The target is an ArsR family transcriptional regulator from Ignicoccus, possibly a single domain of it.

Target sequence: MGTDKTRTWRSRPLAFMIYNLITAKGSVKLSELQESLSYVPPFKDAGISKTELLKALMYLELNGLVHVRRDRSDYIITLLEKAPSQS

Starting minibinder sequence: DKRREILRKIYFIKMVKLLMIMNELEKKYDKYKKKLKKYMKIIKKDNGSEEDKEIIDKLKRKIENIEEQMERIYKDFNRLIKIMIKELREDR

A model of the two together, with the target as the first chain:
């Protein structure tokens, strides 16, 4: 179903690529993610907005995969390791 | 060693390929939707011919085909995401 103003289909693939990058580094800044992803072909022309990145990070945080912390005018994203659980 | 690094690169490349396909489908979708909108305005203004109605039907079928392709790619996104998270997060 097409939408007028949003590219909702991008959120999951973007979350995928963010998680892929974070597993290599453990911790990154939002500005670094934006820079790194700007070289990916689909994003070169239009770029990636901060809002798109934050939506993708919300998905990852809600699933317990990362932690997002604000740091002045940027955000710091850290990898969450799977904790032992009773279930 | 560097097996996890290689896996990360493989998964990244697979997702980029799917994104490129989806981006091209979206461009076609937008193009046909704009064209359909134009012809629908013509019909509403009582200027539509039988040829215009045939073009509208053809555009609708093309749009439906694109929507089906996009849906399949979207399902592939979700499947690939689940596989990658399992592979890169789970460490026994």

Every complex described here is a computed model, and every binding outcome is a prediction rather than a measurement.

The first mutant combines p.Phe77Leu and p.Leu80Ile in the binder's second helix, with the starting design as the reference. Phe77 packs against target Trp9 and Pro13, and Leu80 against target Phe16. Incorporating these swaps is predicted to reduce affinity sharply. The mutant cannot be placed reliably on the target, so its contacts are unknown. Losing an aromatic face and adding a β-branched side chain to the helix could each disturb packing, and their effects cannot be separated.

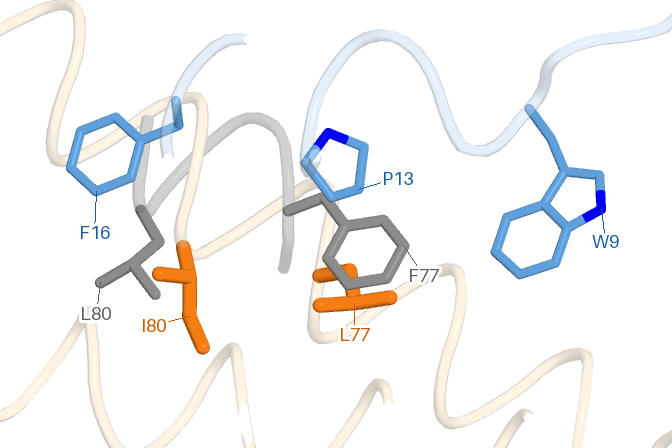
The swaps p.Phe77Leu and p.Leu80Ile beside target Trp9, Pro13 and Phe16, with old side chains in gray, new ones in orange and target residues in blue. The close-ups each come from a single predicted structure, whose polar contacts are dashed; the discussion ignores those that don't recur across predictions.

The swap p.Arg8Gln alters a first-helix residue that hydrogen bonds to target Thr23, lies against Thr23 and Ala24, and bonds through its backbone to Asn20. Predicted affinity after this swap stands below that of the reference. No dependable binding mode emerges. Glutamine is polar, but it may lack the reach and hydrogen-bonding range of arginine.

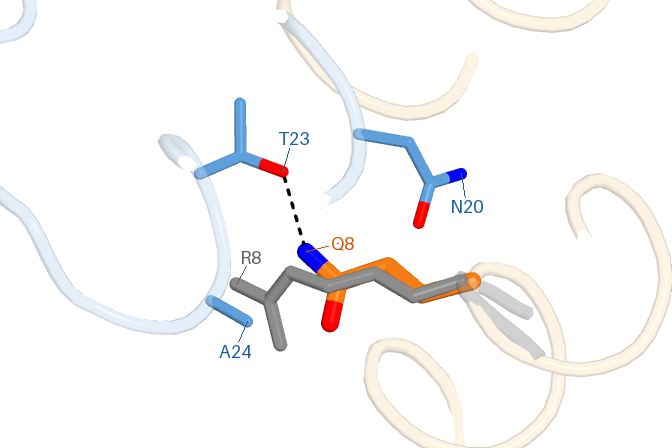
The swap p.Arg8Gln with target Asn20, Thr23 and Ala24.

Binder Val16, changed in p.Val16Leu, rests on Val40 and Pro41 in a target loop. Once leucine is in the sequence, affinity is expected to be lower. The model leaves the binder's placement uncertain. Since both residues are hydrophobic, shape is the likelier cause, and the longer leucine may not fit against the loop.

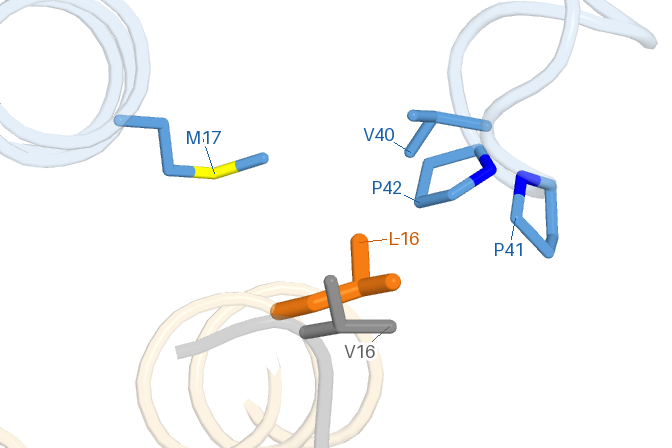
The swap p.Val16Leu with target Met17, Val40, Pro41 and Pro42.

The next mutant pairs p.Glu26Asp with p.Tyr29Asn in the first helix. Glu26 forms a salt bridge with target Arg7 and both hydrogen bonds to and packs against Trp9, while Tyr29 has no lasting contact with the target. Together, the swaps seem to help binding in the model, and both pass into the new reference. Asp26 retains only the packing on Trp9, and Asn29 remains out of contact. Elsewhere, binder Tyr74 meets target Arg12 and binder Arg89 bonds to the backbone of target Leu80, while binder Val16 leaves target Pro41. The local contacts do not explain the gain, and neither swap can be credited alone.

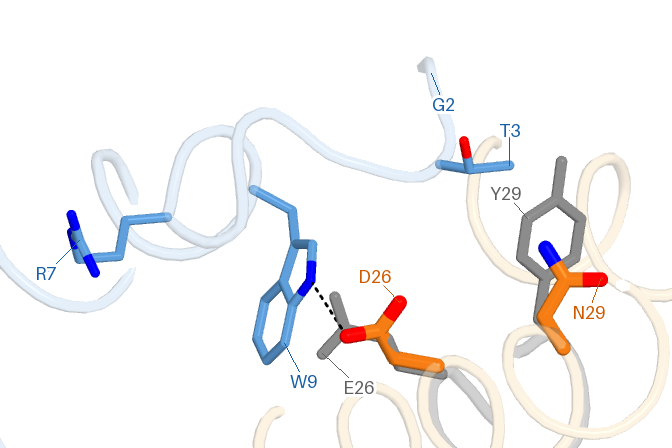
The swaps p.Glu26Asp and p.Tyr29Asn with target Gly2, Thr3, Arg7 and Trp9.

The swap p.Ile81Ala shortens a second-helix side chain that, in the current reference, touches target Ala15, Phe16 and Tyr59. If it is engineered into the binder, the target is predicted to find it a tighter partner, and the mutant becomes the reference. Ala81 touches only Phe16. Binder Arg8 trades a hydrogen bond to target Thr23 for one to Asn20, binder Met15 shifts from target Pro13 to Asn20, and binder Met20 gains target Pro41. Binder Tyr11 loses target Phe16. This rearrangement suggests that a small, helix-favoring residue lets the binder settle differently around the Phe16 ring.

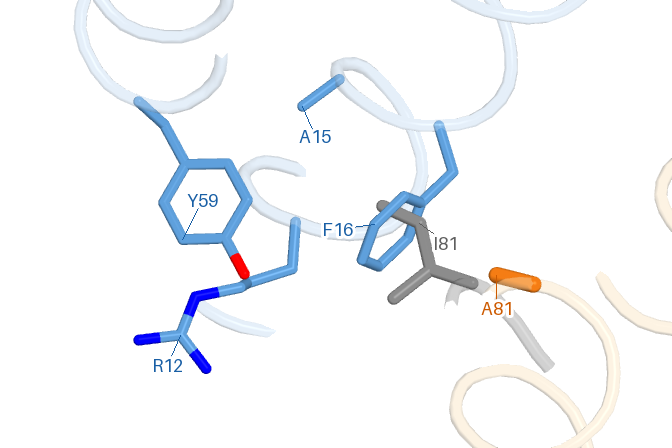
The swap p.Ile81Ala with target Arg12, Ala15, Phe16 and Tyr59.

Binder Asn23, replaced in p.Asn23Ser, only grazes target Trp9 from the first helix. With serine in place, the target is engaged about as well as by the reference, according to the prediction, and the swap is not kept. Serine grazes the same ring, so exchanging these small polar residues probably changes little.

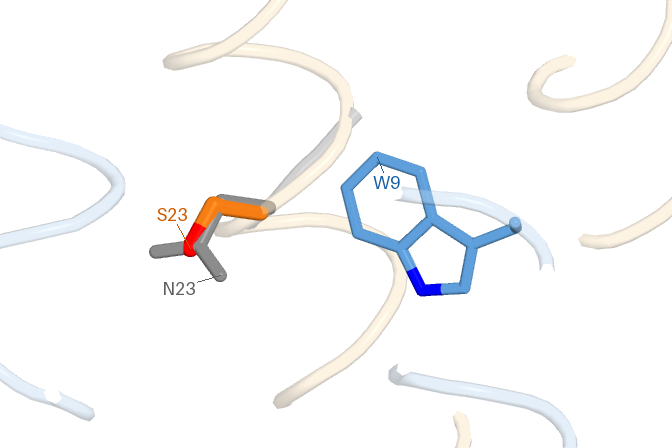
The swap p.Asn23Ser with target Trp9.

The swap p.Leu19Tyr falls in the first helix, where the binder's leucine lies among target Pro13, Met17, Pro42 and Phe43. Incorporating it is predicted to boost affinity, and the mutant takes over as the reference. Tyrosine keeps these partners, extends to Trp9 and Arg10, and hydrogen bonds to Arg10. Nearby, binder Asn23 also bonds to that arginine, and binder Val16 packs against target Val40 and Pro42. Binder Arg8 loses its packing on target Thr23, and a salt bridge from binder Lys27 to target Asp45 disappears. Tyrosine plausibly suits a hydrophobic pocket with a polar rim, its ring filling the space and its hydroxyl reaching the edge.

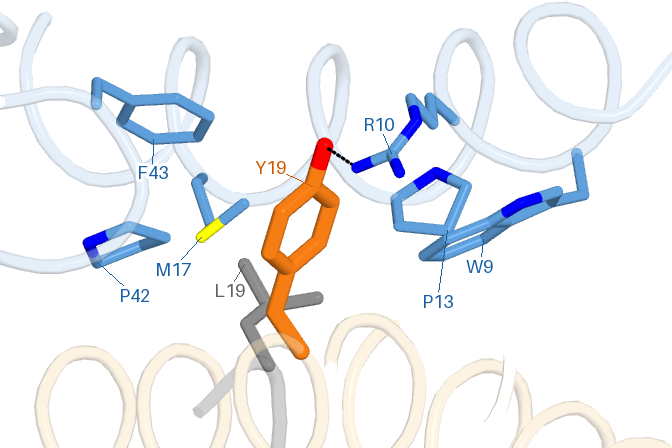
The swap p.Leu19Tyr with target Trp9, Arg10, Pro13, Met17, Pro42 and Phe43.

In p.Glu67Phe, an aromatic ring replaces a second-helix glutamate with no consistent target contact. Computed affinity after this swap stands about level with that of the reference, which is retained. Phe67 just brushes target Thr6, and binder Asn23 gains packing on target Trp9. The ring is probably too peripheral to bury much surface.

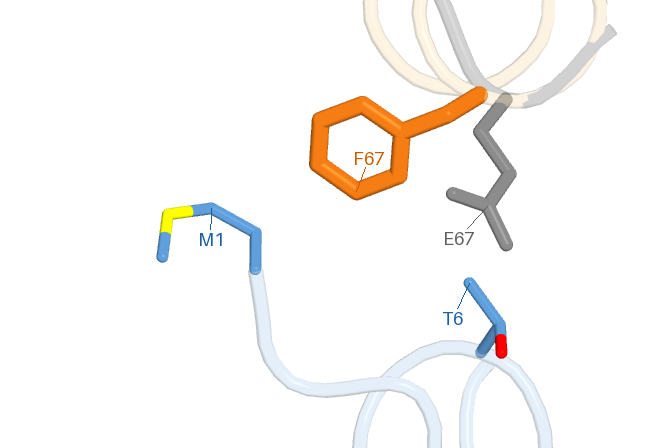
The swap p.Glu67Phe with target Met1 and Thr6.

Binder Met15, the first-helix residue changed in p.Met15Leu, lies across target Phe16, Met17 and Asn20. Once leucine is in the sequence, affinity is expected to be essentially unchanged, and methionine stays. Leu15 holds Phe16 and Met17 but gives up Asn20, while binder Tyr19 no longer packs on target Arg10. Covering the hydrophobic pair appears to be sufficient here.

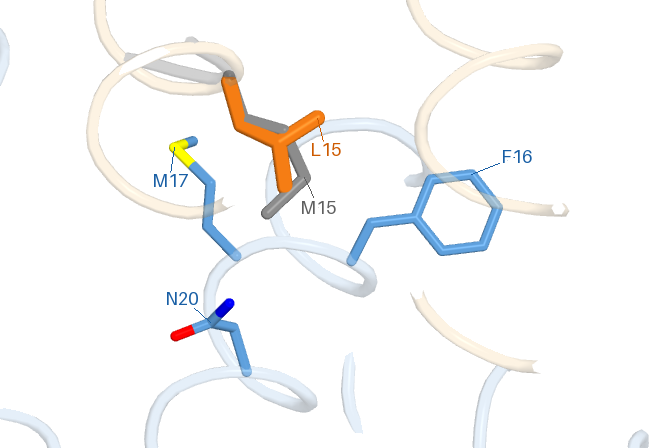
The swap p.Met15Leu with target Phe16, Met17 and Asn20.

The swap p.Arg8Tyr returns to binder Arg8, which now packs against target Asn20 and Ala24 and hydrogen bonds to Asn20 through both side chain and backbone. In the model, this swap seems to hurt binding. Tyr8 preserves the backbone bond and leans on target Thr23, but the side-chain bond and the former packing are gone. Taken with the glutamine mutant, this suggests that the site prefers a long, flexible hydrogen-bond donor.

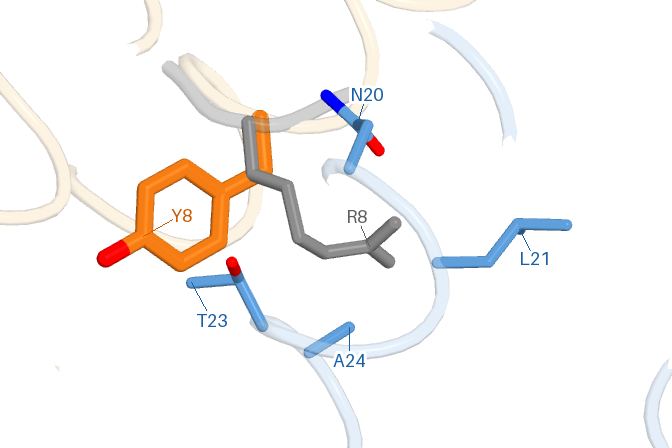
The swap p.Arg8Tyr with target Asn20, Leu21, Thr23 and Ala24.

Another mutant joins p.Phe12Ile in the first helix to p.Arg89Ser in the second. Phe12 nestles among target Met17, Asn20, Leu21 and Val40, while Arg89 bonds to the backbone of target Gly64, Leu80 and Glu81 and lies against Leu65 and Lys82. If both swaps are engineered into the binder, the target is predicted to find it a far looser partner. No trustworthy arrangement of the complex is found. Isoleucine may underfill the pocket and serine is probably too short to reach the backbone groups, but the share of each is unknown.

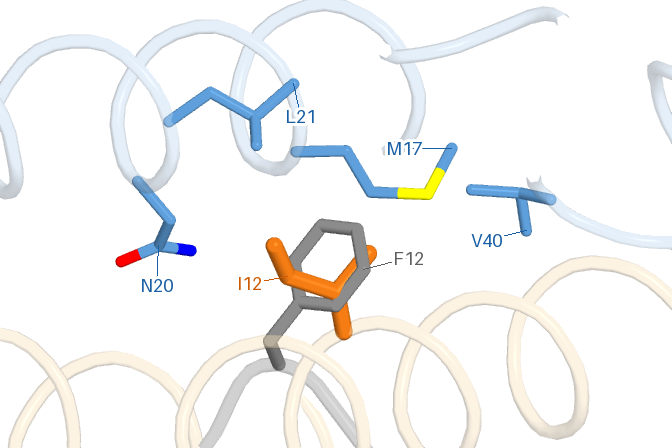
The swap p.Phe12Ile with target Met17, Asn20, Leu21 and Val40.

The swap p.Met15Phe tests a ring where the binder's methionine meets target Phe16, Met17 and Asn20. With it in place, predicted engagement of the target is about as good as by the reference, and it is not adopted. Like leucine, phenylalanine covers Phe16 and Met17 and loses Asn20, while binder Val16 regains target Pro41. The position evidently accepts hydrophobic side chains of quite different shapes.

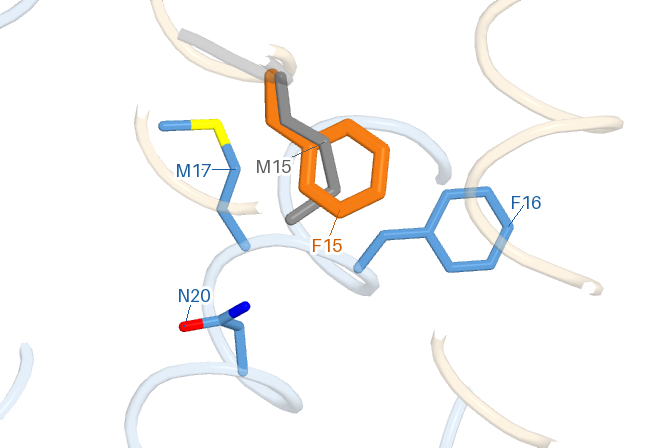
The swap p.Met15Phe with target Phe16, Met17 and Asn20.

The following mutant carries p.Met22Phe together with p.Glu67Phe. Met22 packs on target Trp9 from the first helix, whereas Glu67 has no stable partner on the target. Incorporating the pair is predicted to reduce affinity. Phe22 still meets Trp9 and Phe67 makes no lasting contact, but binder Tyr19 loses its packing on target Trp9 and Arg10. Because p.Glu67Phe alone is neutral, suspicion falls on position 22.

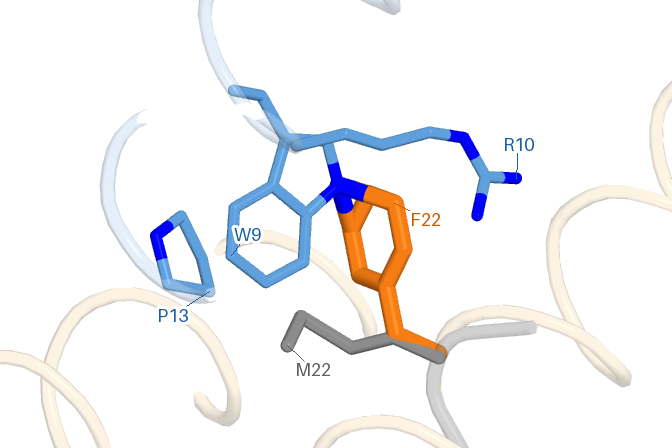
The swap p.Met22Phe with target Trp9, Arg10 and Pro13.

The swap p.Arg92Gln changes the binder's C-terminal residue, which lies beyond the second helix without a steady hold on the target. Predicted affinity after this swap stands roughly level with that of the reference, and arginine remains. Glutamine likewise finds no partner, so the charge here probably matters little.

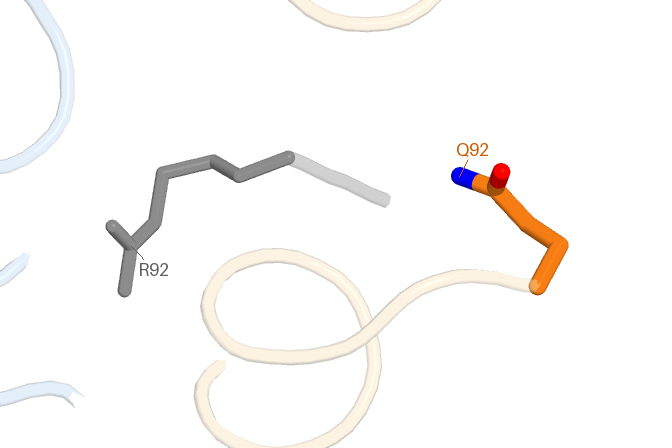
The swap p.Arg92Gln, with the old binder laid onto the new pose and no target residue near enough to be drawn.

Next, p.Met22Phe is made alone, again replacing the methionine that rests on target Trp9. Once it is in the sequence, affinity is expected to be lower. Phe22 keeps the contact and binder Tyr74 gains a hydrogen bond to target Arg12, yet binder Tyr19 again parts from Trp9. The rigid ring may fit less comfortably beside the tryptophan than a pliable methionine does.

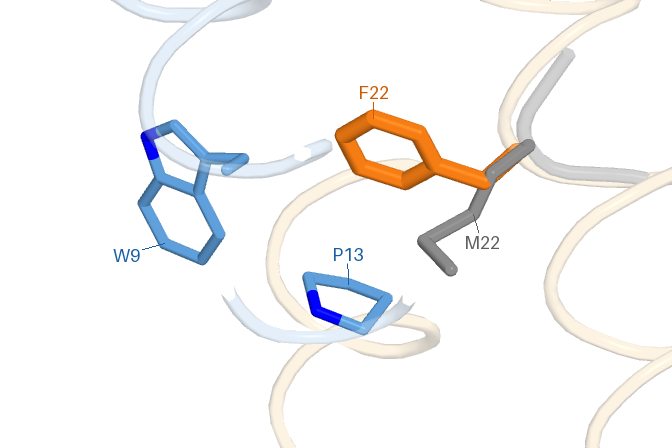
The swap p.Met22Phe with target Trp9 and Pro13.

A further mutant combines p.Met22Phe with p.Arg89Gln, altering both the contact with target Trp9 and the arginine that bonds to the backbone of target Gly64, Leu80 and Glu81. The combination seems to hurt modeled binding severely. Phe22 stays on Trp9, this time without displacing binder Tyr19 from it, so that displacement may not be the whole explanation at position 22. Gln89 loses the backbone bonds and only skims target Tyr19, Leu65 and Lys82. The drop exceeds that for p.Met22Phe alone, which implicates Arg89, whose long side chain and guanidinium group can presumably bridge backbone carbonyls that glutamine cannot.

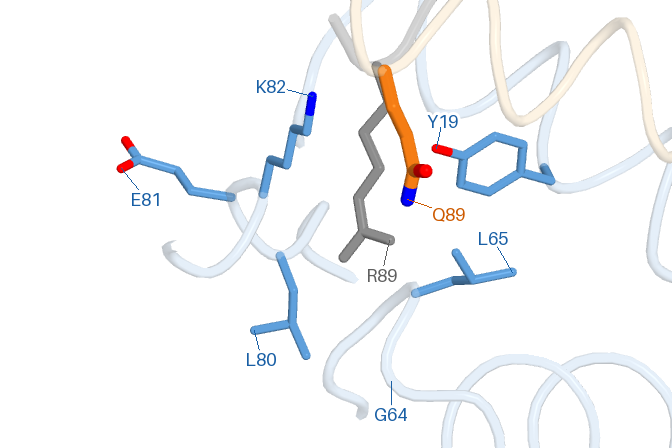
The swap p.Arg89Gln with target Tyr19, Gly64, Leu65, Leu80, Glu81 and Lys82.

Binder Leu88, changed in p.Leu88Lys, makes only glancing contact with target Asn20 and Thr23 from the second helix. If lysine is engineered in, the target is predicted to find the binder an essentially unchanged partner, and the reference stands. Lys88 lies along target Tyr19 and Thr23 but forms no salt bridge. Added contact at this edge apparently brings little benefit.

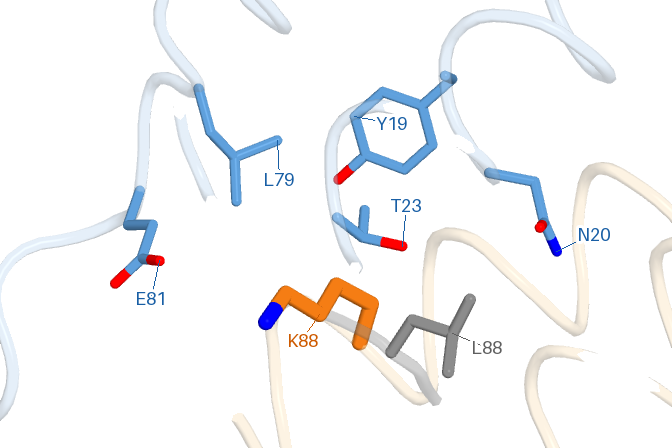
The swap p.Leu88Lys with target Tyr19, Asn20, Thr23, Leu79 and Glu81.

The best design overall carries p.Leu19Tyr, p.Glu26Asp, p.Tyr29Asn and p.Ile81Ala. It is predicted to bind far better than the starting design, and its interface is modeled with confidence.

Final sequence: DKRREILRKIYFIKMVKLYMIMNELDKKNDKYKKKLKKYMKIIKKDNGSEEDKEIIDKLKRKIENIEEQMERIYKDFNRLAKIMIKELREDR

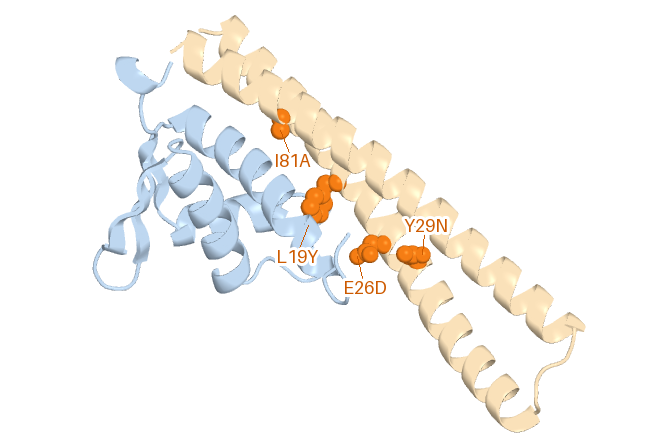
The whole final complex, with the target in pale blue, the binder in pale orange and the side chains that differ from the start as orange spheres.

The predictions favor a binder that covers the target's hydrophobic surface at Trp9, Pro13, Phe16 and Met17, along with the loop from Val40 to Phe43. On the binder's first helix, this calls for tyrosine at position 19, compact valine at 16, flexible methionine at 22 and a hydrophobic residue at 15, where shape matters less. On the second, small alanine at 81 is preferred beside target Phe16. Binder Phe12, Phe77 and Leu80 are best retained, although they are tested only in paired swaps.

Polar contacts frame this core. Binder Arg8 bonds to target Asn20, and binder Arg89 to the backbone of target Gly64, Leu80 and Glu81. In the final model, binder Tyr19 and Asn23 hydrogen bond to target Arg10, while binder Asp26, introduced together with Asn29, forms a salt bridge with Arg10 and a hydrogen bond to Trp9. The predictions argue against replacing either of these binder arginines, lengthening the side chain at 16 or placing phenylalanine at 22, and they show no gain from the swaps tried at the peripheral positions 67, 88 and 92.